Reshaping a minibinder for a bacterial receiver domain

Target, a bacterial response regulator receiver domain protein: MDMLQKPKILVVEDEIIVAVNLGQKLKKLGYELVGITSSGEEAIQKAEENHPDLVLMDINIEGNLDGIETAEVLRNRFHTPVIYLTAYADESTLDRARTFRVYRKTF

Starting binder, 72 residues: SPPEEAAAEVEEAAEEAEEAAAGPGGPPVNVTIIVNLPEDPRLRRIILRVLRVAIPIKVQKARLRLLRRQQQ

Predicted structure:
């Protein structure tokens, strides 16, 4: 029974200042930040250890797995939904993400 | 239909995020949101609330990176 538990969020972000800011905002929403990682391998390890409800992912991440490959593992092994937010998605990355819905907006 | 509802929900979250990001001016940037909204209403709400707070942070990251490139 999942009552009174905070949603658990894993953040995959390569810039520490950005990651800290995200964590502060997520904590203000009442969410638990279960980790900040910068690589796909670390994200998978944290997901296995902490069972996050959601992963907030950048597309360009460190390590041997890219963000799309990482999200496939997270979905297939843990059934964890993934959000990507990026300003730097190229066409080849977007083609590989075509099983997702893609929304673009100018700010 | 469900796809049209998901698109409207994501666009509404992005519009609210745009209002939060508009205060500090800067060059325009494109942000790409890639997500499949789940059918579970609780997860759907969590995702949309995360988008509202995360998008302005990603916009600021992108603006700062663009400005640093223009100065080099």
């Amino acid at each position: 029974m999942d009552m009174l538990q905070k949603p658990k969020i894993l953040v995959v972000e390569d810039e520490i200042i950005v990651a800290v800011n995200l964590g502060q905002k997520l904590k203000k929403l009442g969410y638990e930040l279960v980790g900040i990682t910068s690589s796909g391998e670390e994200a998978i390890q944290k997901a296995e250890e902490n069972h996050p409800d959601l992963v907030l992912m950048d597309i360009n991440i460190e390590g041997n797995l890219d963000g799309i490959e990482t999200a496939e593992v997270l979905r297939n092994r843990f059934h964890t939904p993934v959000i990507y937010l990026t300003a730097y998605a190229d066409e080849s990355t977007l083609d590989r993400a075509r099983t997702f819905r893609v929304y673009r907006k100018t700010f | 239909s469900p796809p049209e509802e998901a698109a409207a929900e994501v666009e509404e979250a992005a519009e609210e995020a745009e209002e939060a990001a508009a205060g500090p001016g800067g060059p325009p940037v494109n942000v790409t949101i890639i997500v499949n909204l789940p059918e579970d209403p609780r997860l759907r709400r969590i995702i949309l609330r995360v988008l509202r707070v995360a998008i302005p942070i990603k916009v600021q990251k992108a603006r700062l990176r663009l400005l640093r490139r223009q100065q080099q």

The site has two parts. The binder's strand pairs with target backbone along Y84 to T86 and R101 to F107, with its first helix alongside. Its second helix covers a hydrophobic patch, including target L26, L54, I83 and L85, and reaches the target's acidic E13, D14 and D58.

All structures and outcomes here come from computation, with nothing measured by experiment. Each mutant is built on and compared with the working design, the best so far. Replacements always refer to the binder.

Problem: Do V29Y and R49L leave affinity intact?

Solution: No, predicted affinity drops. Tyrosine keeps the strand's backbone hydrogen bond to target F107. In the second helix, leucine loses arginine's hydrogen bond to target Y31 and hardly reaches target L29, so poorer coverage of that leucine may contribute.

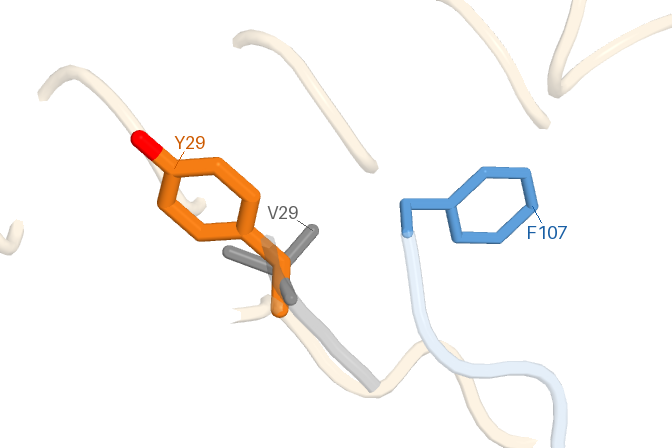
V29Y beside target F107, with the old side chain gray, the new one orange and target residues blue. The close-ups each come from a single predicted structure, whose polar contacts are dashed; only those that persist from model to model count as bonds in the text.

Problem: Would swapping in the P3I, A17M, I34L mutant improve binding?

Solution: No, a setback is predicted. Binder positions 3 and 17 only graze the target, before and after. Leucine at strand position 34 keeps the backbone bond to target Y84 but loses target A97, suggesting that isoleucine's shape fits better.

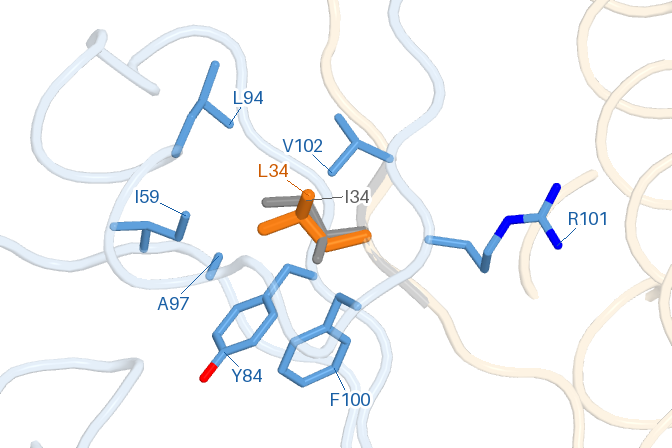
I34L among target Y84, A97, F100 and V102.

Problem: Does the V10I, E18N mutant show enhanced affinity?

Solution: No, computed affinity is comparable. In the first helix, isoleucine rests against target Y103 as valine does. Neutral asparagine gives up the salt bridge to target K105, but binder E11 forms one instead, which may compensate.

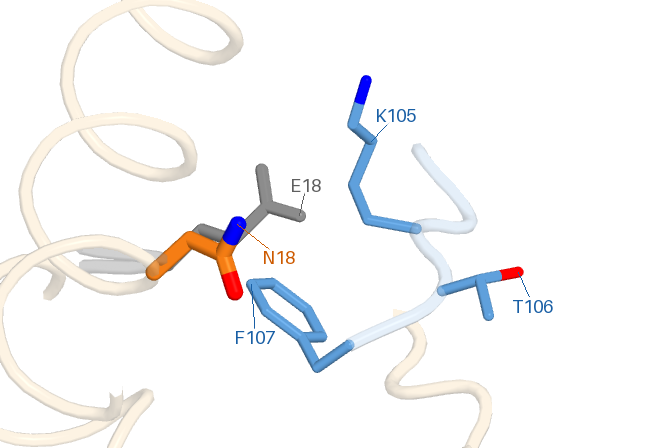
E18N near target K105 and F107.

Problem: Is affinity preserved with T32V and I57V?

Solution: Yes, modelled affinity is intact. Strand position 32 loses touch with target R104 but keeps its backbone bond to target T86. In the second helix, the smaller valine still reaches target N21, L22 and K25.

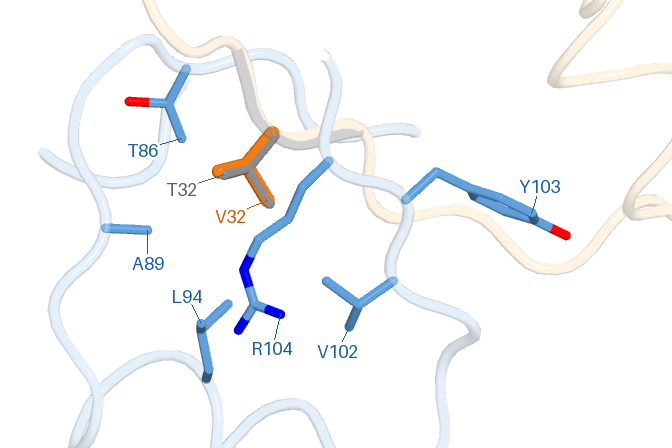
T32V with target T86, A89 and R104.

Problem: Would V10A, T32V and I47A improve on the working design?

Solution: No, predicted binding weakens. Binder position 10 lets go of target Y103, as does binder V35, while alanine at 47 offers target L54 and I83 less hydrophobic surface. Since T32V adds contact with target L94 here and is tolerated in the previous mutant, the alanines are the likelier cause.

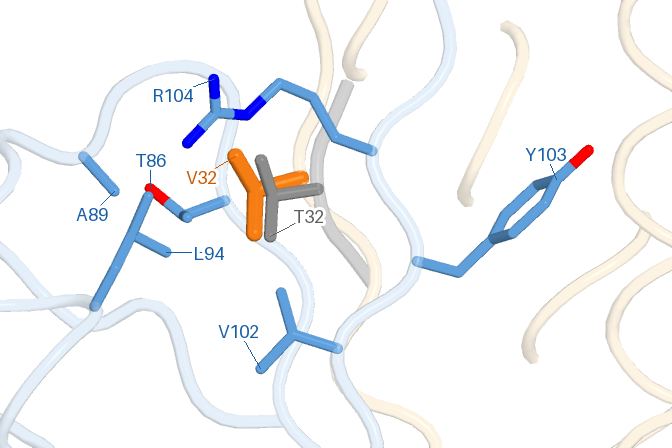
T32V with target T86, L94 and R104.

Problem: Does the R49M, K58E mutant bind more tightly?

Solution: Yes, predicted affinity is enhanced, and this becomes the working design. Methionine stays against target L29 without the hydrogen bond to target Y31. Glutamate trades lysine's salt bridges to target E13 and D58 for contact with target T86 and a hydrogen bond to the backbone of target A87.

That puts a negative charge near target D58, normally a penalty. New contacts elsewhere may offset it: binder V50 and A54 reach target L56, and binder R42 pairs with target D53. Neither replacement can be credited alone.

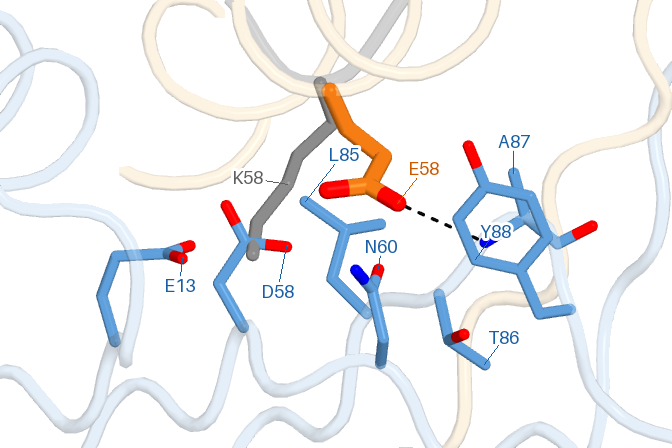
K58E among target E13, D58, T86 and A87.

Problem: Do P3V and E11P leave affinity intact?

Solution: No, computed affinity drops. Binder position 3 loses target R101, and position 11 exchanges its salt bridge to target K105 for contact with target Y103. Proline, lacking a backbone amide hydrogen, may also disturb the first helix.

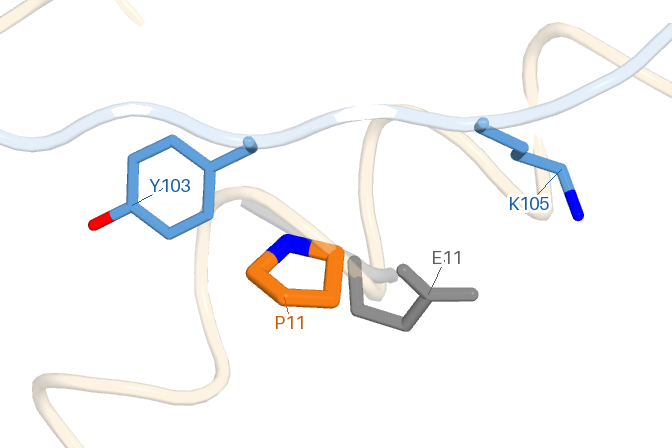
E11P beside target Y103 and K105.

Problem: Would adopting A54K and R65K improve the binder?

Solution: No, this is a predicted setback. At binder position 54, lysine meets target L22 and L85 instead of L56, plausibly burying a charge among hydrophobic side chains. Farther along the helix, position 65 leaves target Y88 for a salt bridge with target E15.

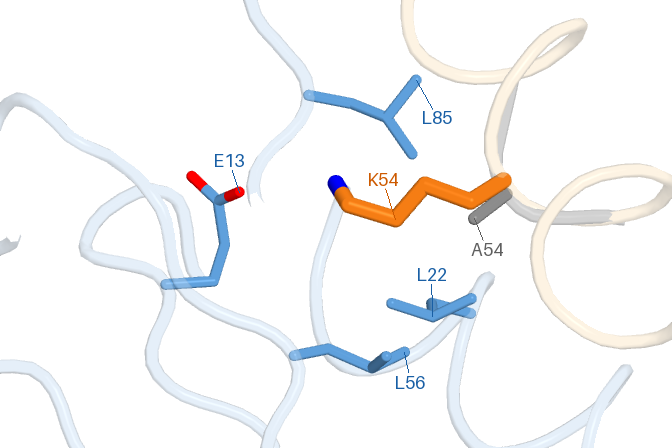
A54K among target L22, L56 and L85.

Problem: Do T32V, M49R and E58K enhance affinity?

Solution: No, modelled affinity is diminished. Valine keeps the backbone bond to target T86 but loses target A89. The reversions restore the hydrogen bond to target Y31 and the salt bridges to target E13 and D58, while binder V50 loses target L56. Recovering attractive charge pairs is apparently not enough.

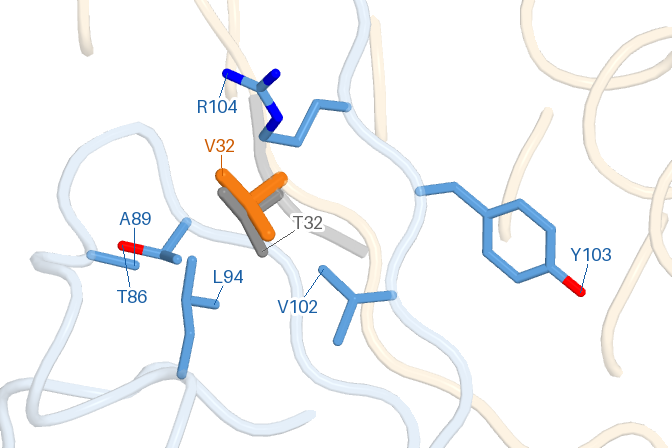
T32V near target T86, A89 and R104.

Problem: Does affinity hold with L51Y and I55V?

Solution: No, predicted affinity falls sharply. Binder L51 lies against target I83, whereas tyrosine finds no stable contact. Valine at 55 keeps target F107 but loses target L85. Together they probably loosen the second helix on the hydrophobic patch.

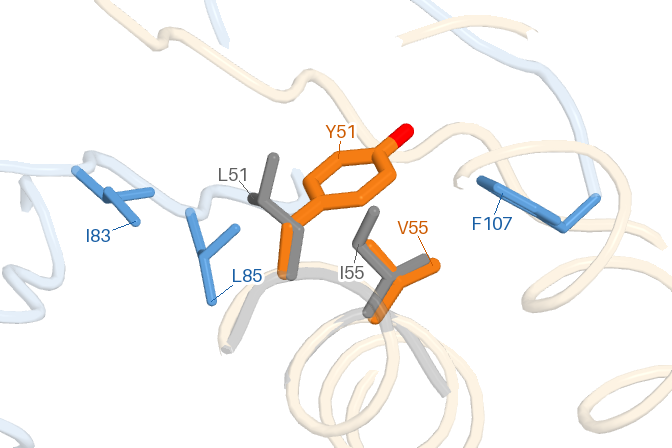
L51Y and I55V with target I83, L85 and F107.

Problem: Would switching to the N30V, L51Q mutant improve binding?

Solution: No, weaker binding is expected. Valine cannot make asparagine's side-chain hydrogen bond to target T106 and leans on target R104 instead. Glutamine still touches target I83, but its polar amide probably suits that surface less than leucine does.

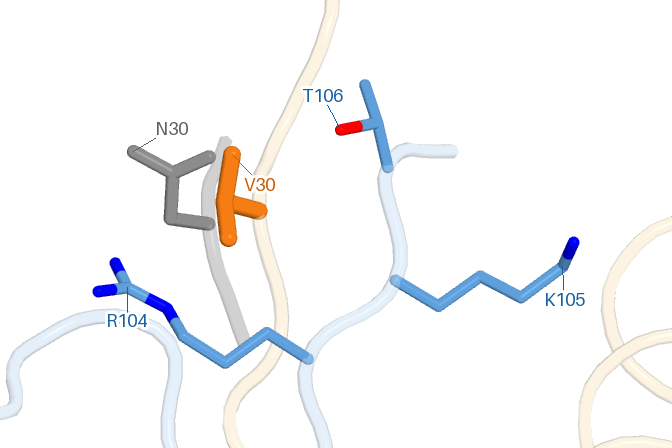
N30V beside target R104, K105 and T106.

Problem: Does the N30D, R68E mutant show enhanced affinity?

Solution: No, predicted affinity is comparable. Aspartate, shaped much like asparagine, retains the hydrogen bond to target T106. Binder position 68, near the end of the second helix, makes no lasting target contact here, whichever charge it carries.

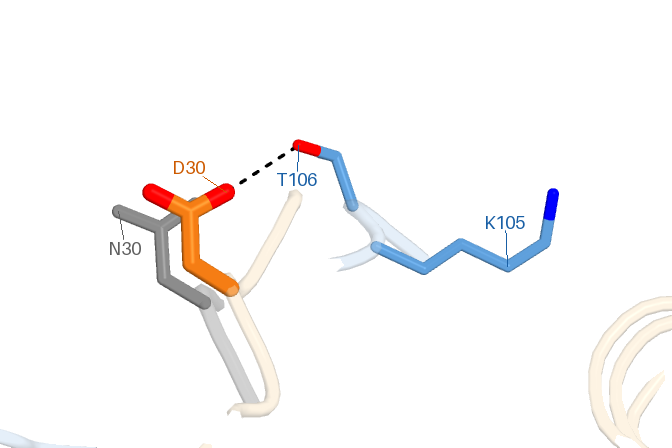
N30D beside target K105 and T106.

Problem: Do V29I and A62L leave affinity intact?

Solution: Yes, computed affinity holds. Binder position 29 keeps its backbone bond to target F107. Leucine at 62 makes fuller contact with target A87 than alanine, but binder E58 loses its hydrogen bond there, perhaps cancelling any gain.

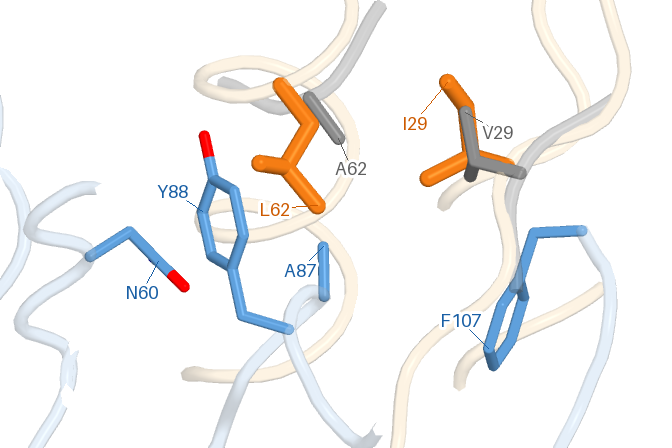
V29I and A62L with target A87, Y88 and F107.

Problem: Would R42Q, I55L and E58M improve on the working design?

Solution: Yes, an improvement is predicted, and all three are carried forward. Glutamine drops the salt bridge to target D53, while leucine keeps target L85 and F107. Methionine lies along target D58, L85, T86 and A87, and binder K61 and R65 gain salt bridges to target D14. Relieving the repulsion from target D58 with a flexible, uncharged side chain is a plausible explanation, though no mutant isolates it.

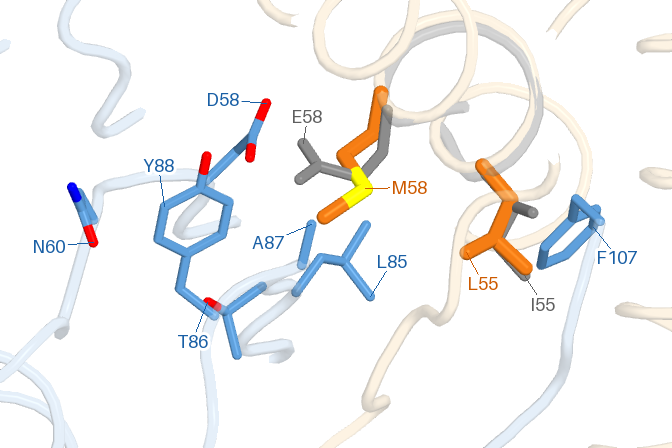
E58M and I55L with target D58, L85, A87 and F107.

Problem: Does the M49L, A54S, R69H mutant bind more tightly?

Solution: No, modelled affinity is diminished. All three loosen second-helix contacts: leucine only brushes target L29, polar serine scarcely meets target L56, and histidine loses arginine's hydrogen bond to target Y88. Their individual costs cannot be separated.

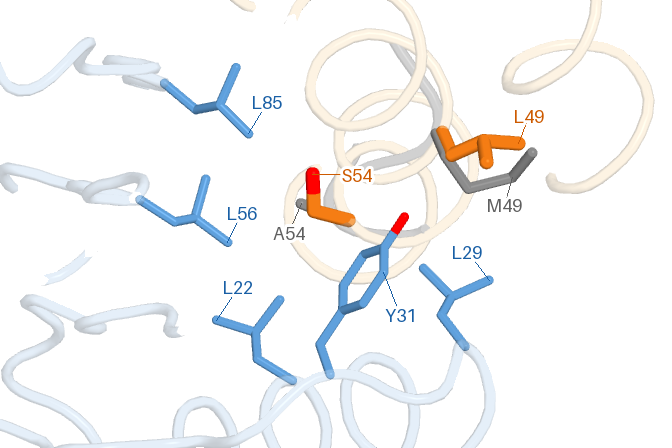
A54S and M49L with target L29, Y31 and L56.

Problem: Is affinity preserved with V10S and P28L?

Solution: No, predicted affinity drops steeply. Small, polar serine loses target Y103, and binder I33 and V35 also stop packing against it. Loop position 28 stays at the fringe of target T106 and F107. The resemblance to V10A points toward position 10, though losing proline's rigidity may also matter.

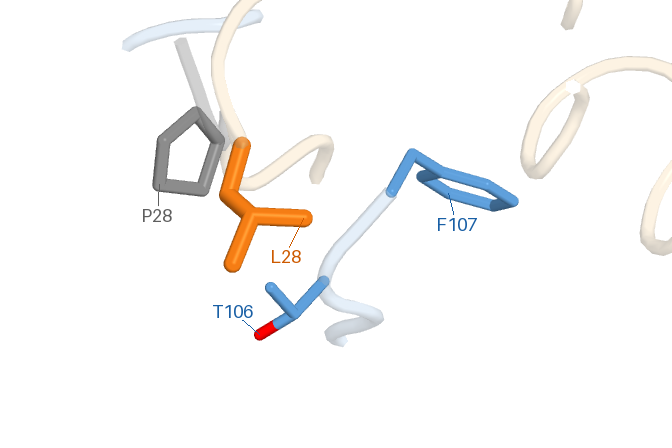
P28L near target T106 and F107.

Problem: Would swapping in A14L, T32I and I33V improve binding?

Solution: No, the computed result is a setback. Leucine keeps target K105, valine keeps target L85 and Y103, and isoleucine adds packing with target T86 and Y88. These contacts do not explain the decline, although elsewhere binder L55 loses target F107 and binder M58 loses target A87.

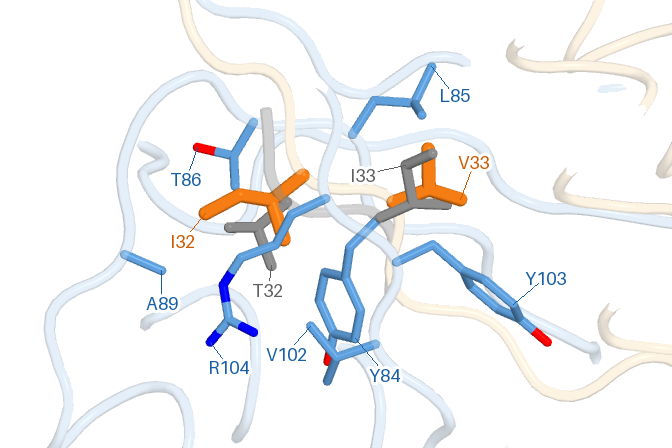
T32I and I33V with target L85, T86, A89 and Y103.

Problem: Does the V50L, R63K mutant show enhanced affinity?

Solution: No, predicted affinity is greatly diminished. Binder V50 nestles among target L26, Y31, L54, L56 and I83. Leucine keeps only L26 of these and picks up target I9, suggesting that the larger side chain cannot sit in the same pocket. Farther along the helix, lysine loses arginine's hydrogen bond to the backbone of target F107, which may add to the cost.

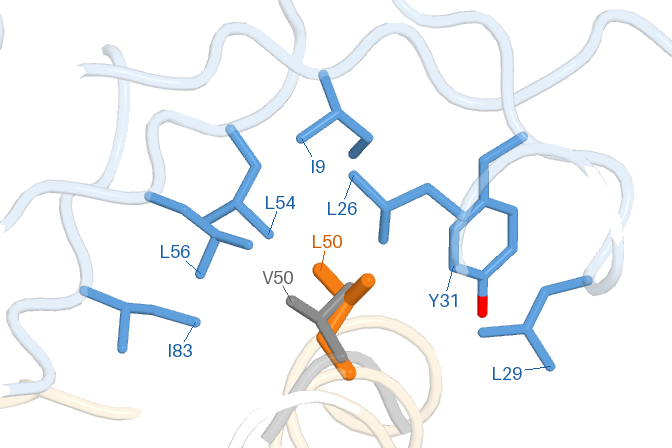
V50L among target I9, L26, Y31, L54, L56 and I83.

Problem: Do V31I, T32P and R69L leave affinity intact?

Solution: Yes, modelled affinity is about the same. Proline forfeits the strand's backbone bond to target T86, and leucine loses the hydrogen bond to target Y88. New packing, including binder I31 against target A87, may make up the difference.

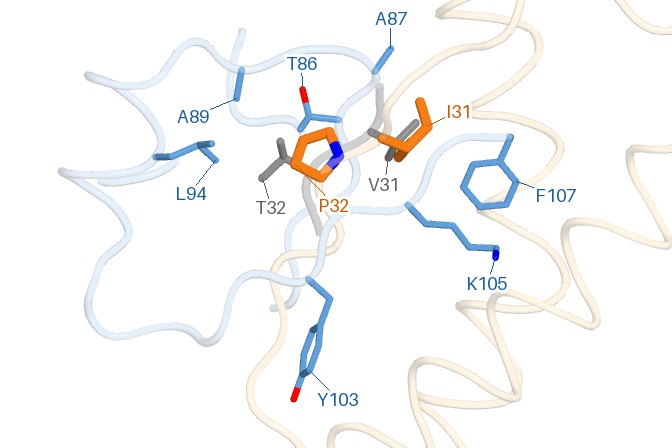
V31I and T32P with target T86, A87, K105 and F107.

The best design overall carries R42Q, R49M, I55L and K58M relative to the start. It is predicted to bind better than the starting binder, and its interface is modelled with confidence.

Final binder: SPPEEAAAEVEEAAEEAEEAAAGPGGPPVNVTIIVNLPEDPQLRRIILMVLRVALPIMVQKARLRLLRRQQQ

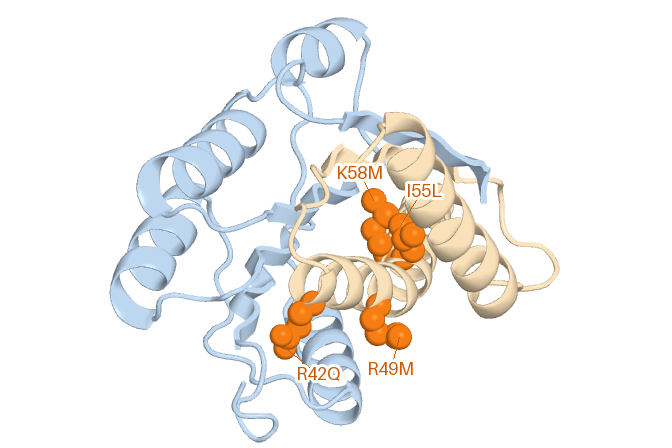
The final complex, with the target pale blue, the binder pale orange and the side chains that differ from the start as orange spheres.

For this target, the predictions favor a strand paired through its backbone, with branched hydrophobic side chains at binder positions 31, 33, 34 and 35. Asparagine or aspartate at 30 can bond to target T106, and valine or isoleucine at 10 covers target Y103.

Along the second helix, they favor closely fitted nonpolar side chains: binder I47, V50, L51, A54 and L55 on the hydrophobic patch, with flexible methionines at 49 and 58. Positive charge appears well placed at binder K61 and R65, facing the target's acidic cluster.

Because replacements come in groups, the warnings are inferences. The predictions argue against small side chains at binder position 10, proline at 11, leucine at 49, extra bulk at 50, and polar or oversized residues at 51 and 54. They also favor keeping good hydrophobic packing over adding a salt bridge at its expense.